The starting design was an 86-residue minibinder modelled against a DUF493 domain-containing protein from Gammaproteobacteria.

Target sequence: MARKTDASQDTLLEFPCDYPVKVFGGNTPDFTRHVRDLLAPIIGVVADDAVDTRMSKGNRYLAVTIRFEATSKDQVDAVYEALTADTRVVMAL

Starting binder sequence: SAEFVLEQFQRQIPNLFKFILKIMKVKSPDEKEEMLDYFKEQLEELKEKIIKFQKKYPDDPEIQKVVSKFLKMIEVLFKEYKKLKQ

The predicted pose of the binder on its target:
Amino acid sequence: MARKTDASQDTLLEFPCDYPVKVFGGNTPDFTRHVRDLLAPIIGVVADDAVDTRMSKGNRYLAVTIRFEATSKDQVDAVYEALTADTRVVMAL
Amino acid sequence: SAEFVLEQFQRQIPNLFKFILKIMKVKSPDEKEEMLDYFKEQLEELKEKIIKFQKKYPDDPEIQKVVSKFLKMIEVLFKEYKKLKQ
Repeated sequence: MARKTDASQDTLLEFPCDYPVKVFGGNTPDFTRHVRDLLAPIIGVVADDAVDTRMSKGNRYLAVTIRFEATSKDQVDAVYEALTADTRVVMAL
Repeated sequence: SAEFVLEQFQRQIPNLFKFILKIMKVKSPDEKEEMLDYFKEQLEELKEKIIKFQKKYPDDPEIQKVVSKFLKMIEVLFKEYKKLKQ
């Protein structure tokens, strides 16, 4: 069953799955766009409503969550490899 | 699949250890505090996910062994968080 919303407490992630990658970095006007651009060759262009950006309490950092349809472990590995290599990303989770 | 979820935990835990190491090197108290707030939030979320996964496979001894190892690492991360909050 595809689905996804209210019965999801029993559901483990399987491929394809809705994968929330979390990216933490400095609060600059272009950080969210930078992350989206960095990941687009790997996961494609995701809908705007699949991207959530919030500031840390003191506004020094942005926490960007990008939800994408993950199709394999190799794709997820490539996402983290790209984020880890990027100097503007403080931490990917 | 259970394998995919275990792979996520195996990825996220080392990244949280790397995060704590980065936080330890931050000199500004305000920067450190903001990073620690995010770190704790993510650590709590991961712990909840691991516990839910553990309950889904109560009769699988290999999963229970691996999950027990993850929860011990989570406990270490909470101890490191508390040291840095002081």

The binder laid two helices against the target. The first reached target Tyr19, the helix bearing Asp77 and Tyr80, and the strand ending at Leu93. The second crossed the target's strands near Phe24 and met the loop from Ser56 to Arg60. All structures and effects described here came from prediction rather than measurement, and real binding may differ.

The first candidate changed binder Asp37 to Gly and Lys56 to Met. The aspartate had grazed target Lys57, and the lysine had rested on target Leu12. The pair was predicted to be binding-neutral. Neither replacement held a steady contact, suggesting that the old ones contributed little.

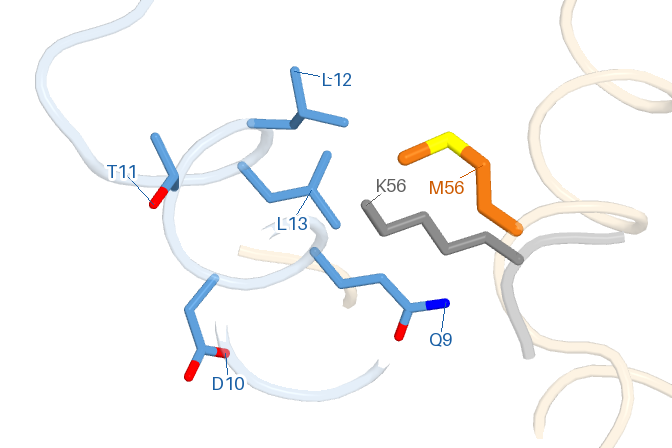
Lys56 to Met near target Leu12, with the old side chain gray, the new one orange and target residues blue. Throughout, dashed lines are the polar contacts of just the one model drawn; a bond that most other predictions lack is treated as absent in the text.

Next came Arg11 to Lys and Asp30 to Gly. Arg11 had touched target Tyr80 and paired with Asp77, while Asp30 formed a salt bridge with target Arg60. These mutations made the binder bind better in the model, and both entered the baseline. Lys11 kept the salt bridge and added target Val76, whereas Gly30 hardly reached Arg60. Binder Phe4, Glu31 and Tyr38 also gained contacts, so better overall seating may have outweighed the lost charge pair.

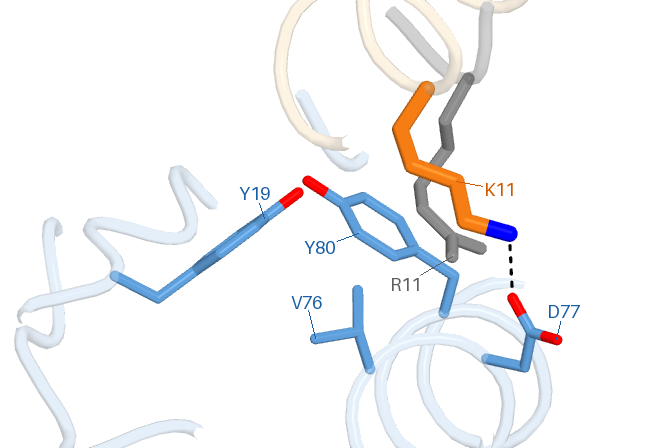
Arg11 to Lys beside target Val76, Asp77 and Tyr80.

Asn15 to Arg was combined with Glu31 to Asp. Asn15 had touched target Met91 and hydrogen-bonded to the Ala92 backbone, and Glu31 had lain against target Arg60 and Tyr61. The variant tied with the baseline on predicted affinity. In a shifted pose, Arg15 met target Tyr80 and Leu93, while Asp31 bonded to both of its old neighbours. Gains and losses apparently balanced.

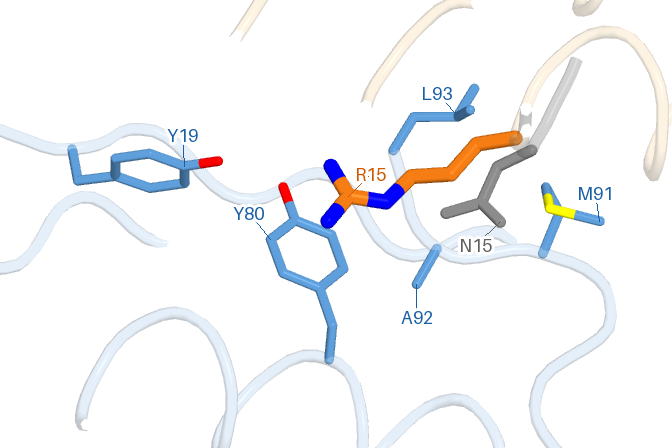
Asn15 to Arg near target Tyr80, Ala92 and Leu93.

Phe4 to Trp and Glu7 to Asp altered residues that lay, respectively, against target Cys17 and Ala70 to Ser72, and against target Lys73. The model indicated impaired binding. Trp4 moved to target Phe15, Tyr19 and Val76, and Asp7 paired with Lys73, but binder Lys11 lost its packing. The larger ring may have contributed to this rearrangement.

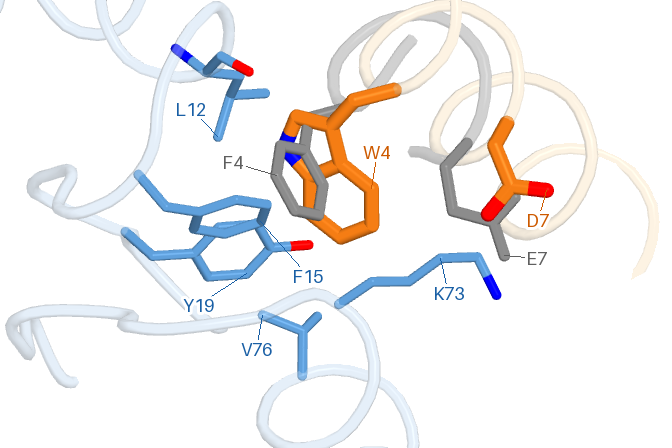
Phe4 to Trp and Glu7 to Asp near target Phe15, Tyr19 and Lys73, with the old binder laid onto the new pose.

Lys11 to Leu and Glu45 to Met replaced the salt-bridge partners of target Asp77 and target Lys22. Together they were expected to hinder binding severely. Leu11 retained only target Tyr80, and Met45 scarcely reached the lysine. Losing two complementary charges probably explained the decline, though their shares could not be separated.

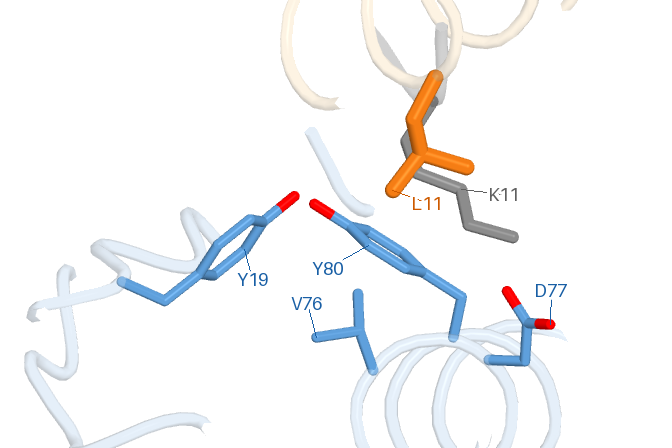
Lys11 to Leu beside target Asp77 and Tyr80.

Another candidate changed Glu3 to His, at a position without steady contacts, and Asn15 to Ser, beside target Met91 and Ala92. It was modelled to bind worse. His3 remained free and Ser15 kept the backbone hydrogen bond, but the pose shifted, and binder residues 15 and 22 both left Met91. The contacts offered no clear cause.

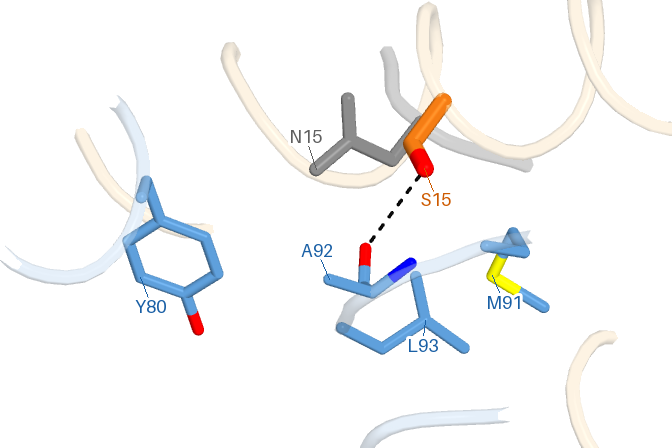
Asn15 to Ser beside target Met91 and Ala92.

Glu34 to Leu was paired with Tyr38 to Met. Glu34 had hydrogen-bonded to target Ser56 and the Gly58 and Arg60 backbones, and formed a salt bridge with Arg60. Tyr38 had covered target Phe24, Ala63 and Leu93. The variant lost heavily on computed affinity. As the binder shifted, Leu34 touched only Arg60, and Met38 settled among target Phe24, Tyr61, Val90 and Met91. Hydrophobic contact seemingly could not replace the loop's polar network.

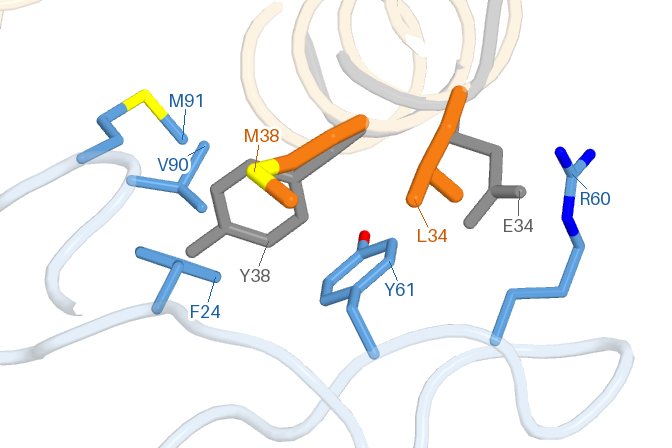
Glu34 to Leu and Tyr38 to Met near target Phe24, Arg60 and Tyr61, with the old binder laid onto the new pose.

Glu34 to Arg altered the same loop contact, alongside Glu41 to Pro at the salt bridge with target Arg54. The prediction was greatly impaired binding. No reliable arrangement of the complex emerged. Arginine would face a like charge at target Arg60, and proline would remove a charge pair while straining the helix, so either could have been responsible.

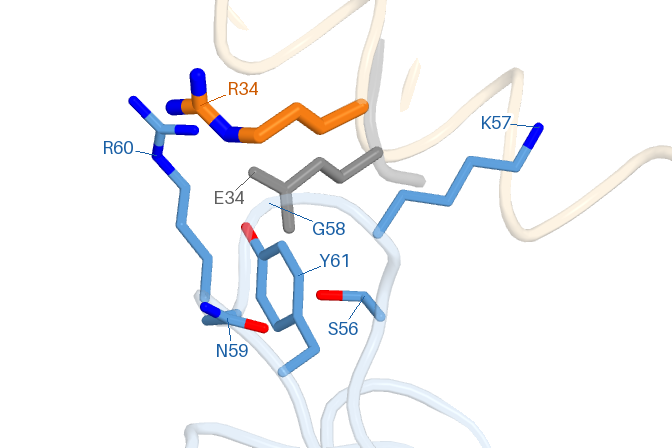
Glu34 to Arg at the target loop from Ser56 to Tyr61, with the variant laid onto the earlier pose.

Lys11 to Glu and Asn15 to Pro changed the partners of target Asp77 and Ala92. The combination was predicted to hinder binding. In the shifted complex, Glu11 had no steady contact and Pro15 touched target Leu93. Repulsion from Asp77 and distortion of the first helix were both plausible causes.

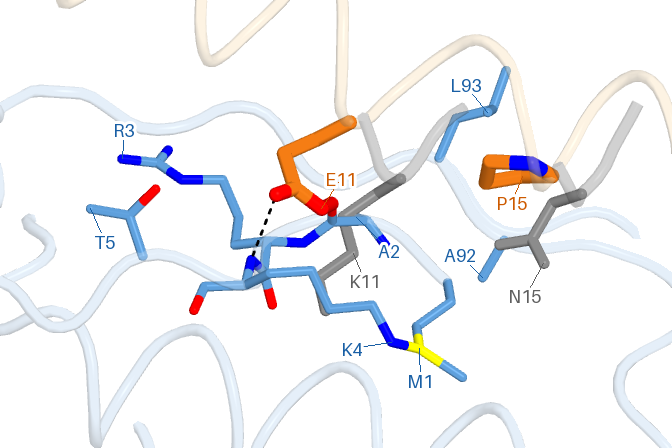
Lys11 to Glu and Asn15 to Pro, with target Met1 to Thr5, Ala92 and Leu93.

Binder Lys22 to Asn came with Glu31 to Tyr. The lysine had hydrogen-bonded to the target Val90 backbone and touched Met91, while Glu31 adjoined target Arg60 and Tyr61. These mutations made the modelled binding far worse. Asn22 only brushed Val90, Tyr31 kept both neighbours, and binder Tyr38 left target Leu93. The lost hydrogen bond or the loss of an acid beside Arg60 may have mattered.

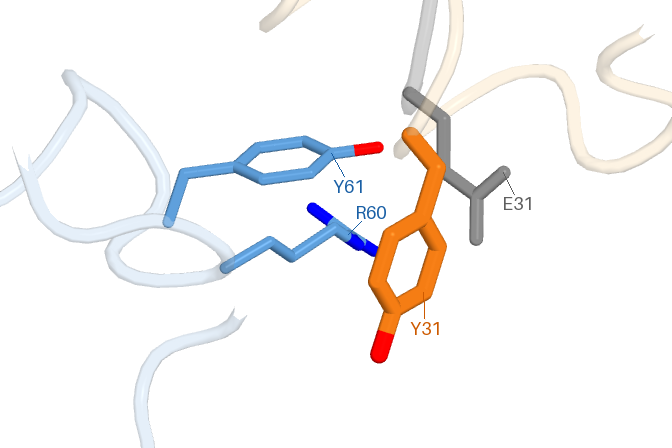
Glu31 to Tyr beside target Arg60 and Tyr61.

Phe4 to Ala and Tyr38 to Glu replaced the rings lying against target Cys17 and Phe24, respectively. The candidate fell far behind the baseline in expected affinity. Ala4 kept only Cys17, while Glu38 touched Phe24 and paired with target Arg54. The new salt bridge apparently could not offset the loss of aromatic packing on both helices.

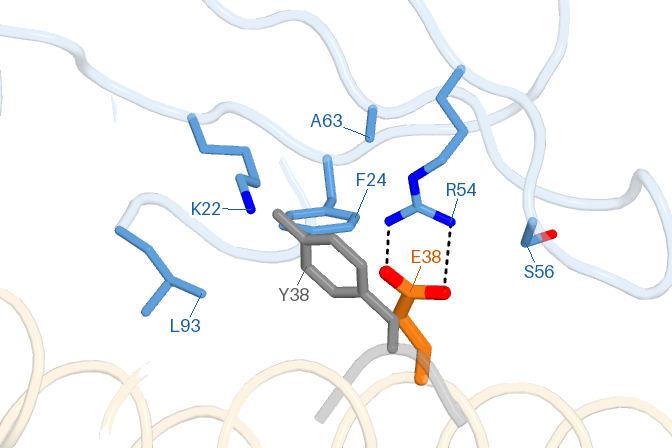
Tyr38 to Glu near target Phe24, Arg54 and Leu93.

Phe4 to Tyr, again beside target Cys17, accompanied Met35 to Phe, beside target Tyr61. The model indicated essentially unaltered binding. Tyr4 touched target Cys17, Tyr19 and Pro20, and Phe35 reached target Phe24, Tyr61 and Val90. Both sites seemed to accommodate a single ring, without evident net benefit.

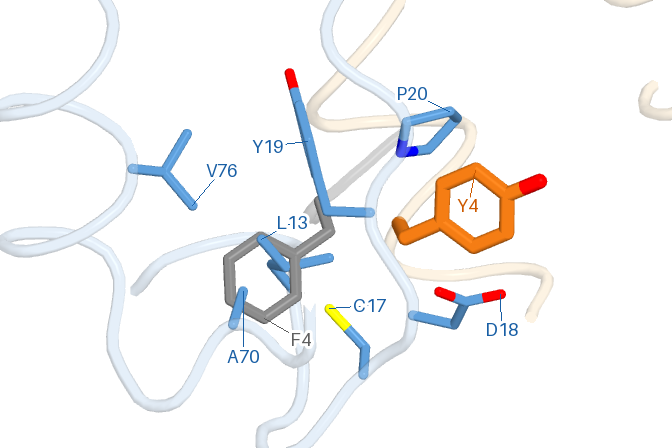
Phe4 to Tyr among target Cys17, Tyr19 and Pro20.

Binder Lys22 to Leu and Asp37 to Phe altered the hydrogen bond to target Val90 and the faint contact with target Lys57. The pair was computed to be binding-neutral. Leu22 hardly met Val90, while Phe37 lay against Lys57. Unless that packing compensated, the hydrogen bond was dispensable and could not alone explain the earlier Asn22 result.

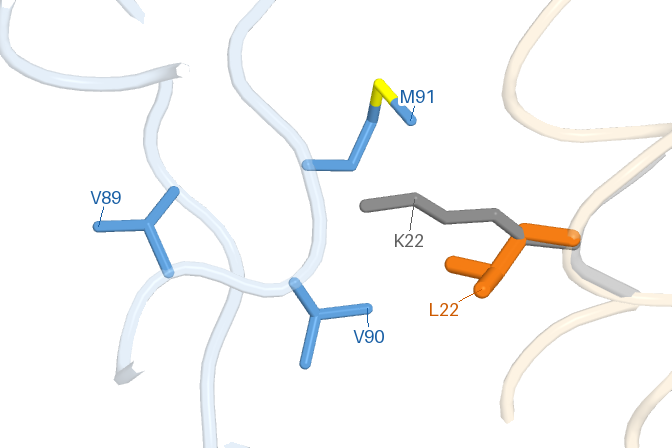
Binder Lys22 to Leu near target Val90 and Met91.

Binder Lys22 to Gln and Glu34 to Tyr revisited the contacts with target Val90 and the Arg60 loop. The binder was predicted to bind far worse. The pose moved, with Gln22 touching Val90 and Tyr34 meeting target Phe24, Met55 and Ser56. Since leucine had been tolerated at position 22, the vanished Glu34 network was the likelier cause.

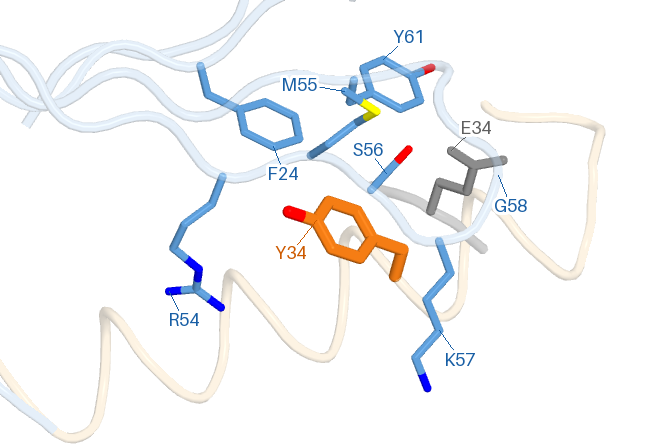
Glu34 to Tyr near target Phe24, Met55 and Ser56.

Gly30 to Leu was tested with Gln42 to Leu. Gly30 had grazed target Arg60, and Gln42 had hydrogen-bonded to target Lys22 and touched Leu93. The variant roughly matched the baseline in modelled affinity. In an altered pose, Leu30 packed against Arg60 and Leu42 against target Met91 and Leu93, perhaps offsetting the lost hydrogen bond.

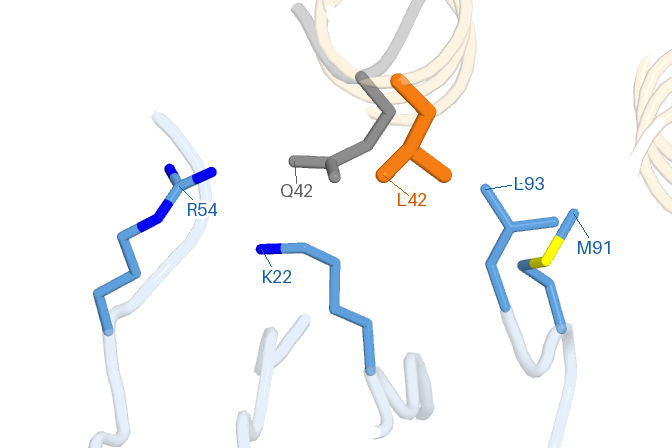
Gln42 to Leu near target Lys22, Met91 and Leu93.

Gln8 to Arg and Asn15 to Ala changed residues that had met target Tyr19 and Pro20, and target Met91 and Ala92, respectively. The model indicated improved binding, and both mutations were kept. The pose shifted, and Arg8 hydrogen-bonded to target Tyr19 and Tyr80, while Ala15 only skimmed the nearby strand. Binder Ser1 regained its starting backbone hydrogen bond to target Leu13, and Phe4 gained target Leu12 and Phe15. Arginine's reach and helix-favouring alanine may both have helped.

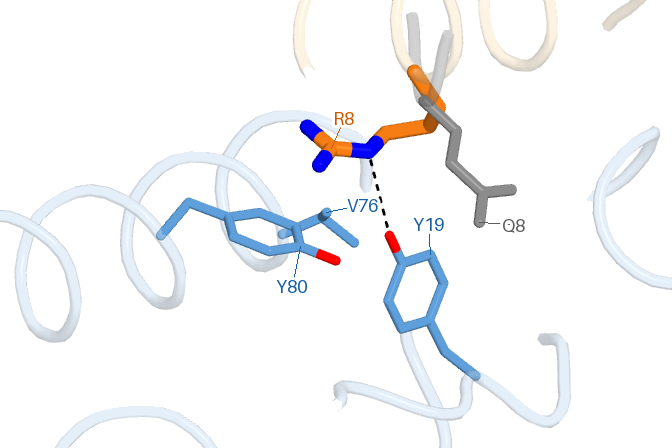
Gln8 to Arg near target Tyr19 and Tyr80, with the old binder laid onto the new pose.

This candidate was the best overall, with a confidently modelled interface and far better predicted binding than the start. It carried Gln8 to Arg, Arg11 to Lys, Asn15 to Ala and Asp30 to Gly.

Final binder sequence: SAEFVLERFQKQIPALFKFILKIMKVKSPGEKEEMLDYFKEQLEELKEKIIKFQKKYPDDPEIQKVVSKFLKMIEVLFKEYKKLKQ

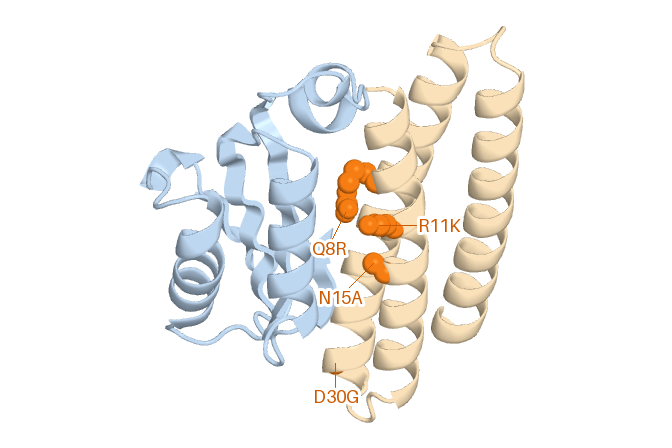
The final complex, with the target pale blue, the binder pale orange and side chains differing from the start as orange spheres.

Although mutations were always tested in pairs, the predictions most consistently favoured glutamate at binder position 34, whose carboxylate suited the hydrogen-bond donors and positive charge of the target's Arg60 loop. They also favoured tyrosine at 38 over target Phe24, and phenylalanine or tyrosine at 4. The best design added arginine at 8 for the target's two tyrosines, accepted small residues at 15 and 30, and retained Glu41 and Glu45 opposite target Arg54 and Lys22. Lysine at 11 was preferred in the candidates tested, although it held no steady contact in the final pose.

The predictions argued against removing these acids, replacing the rings with non-aromatic side chains, or placing proline within either helix. Extra hydrophobic contact at binder positions 30, 35, 37 and 42 was tolerated but brought no predicted gain.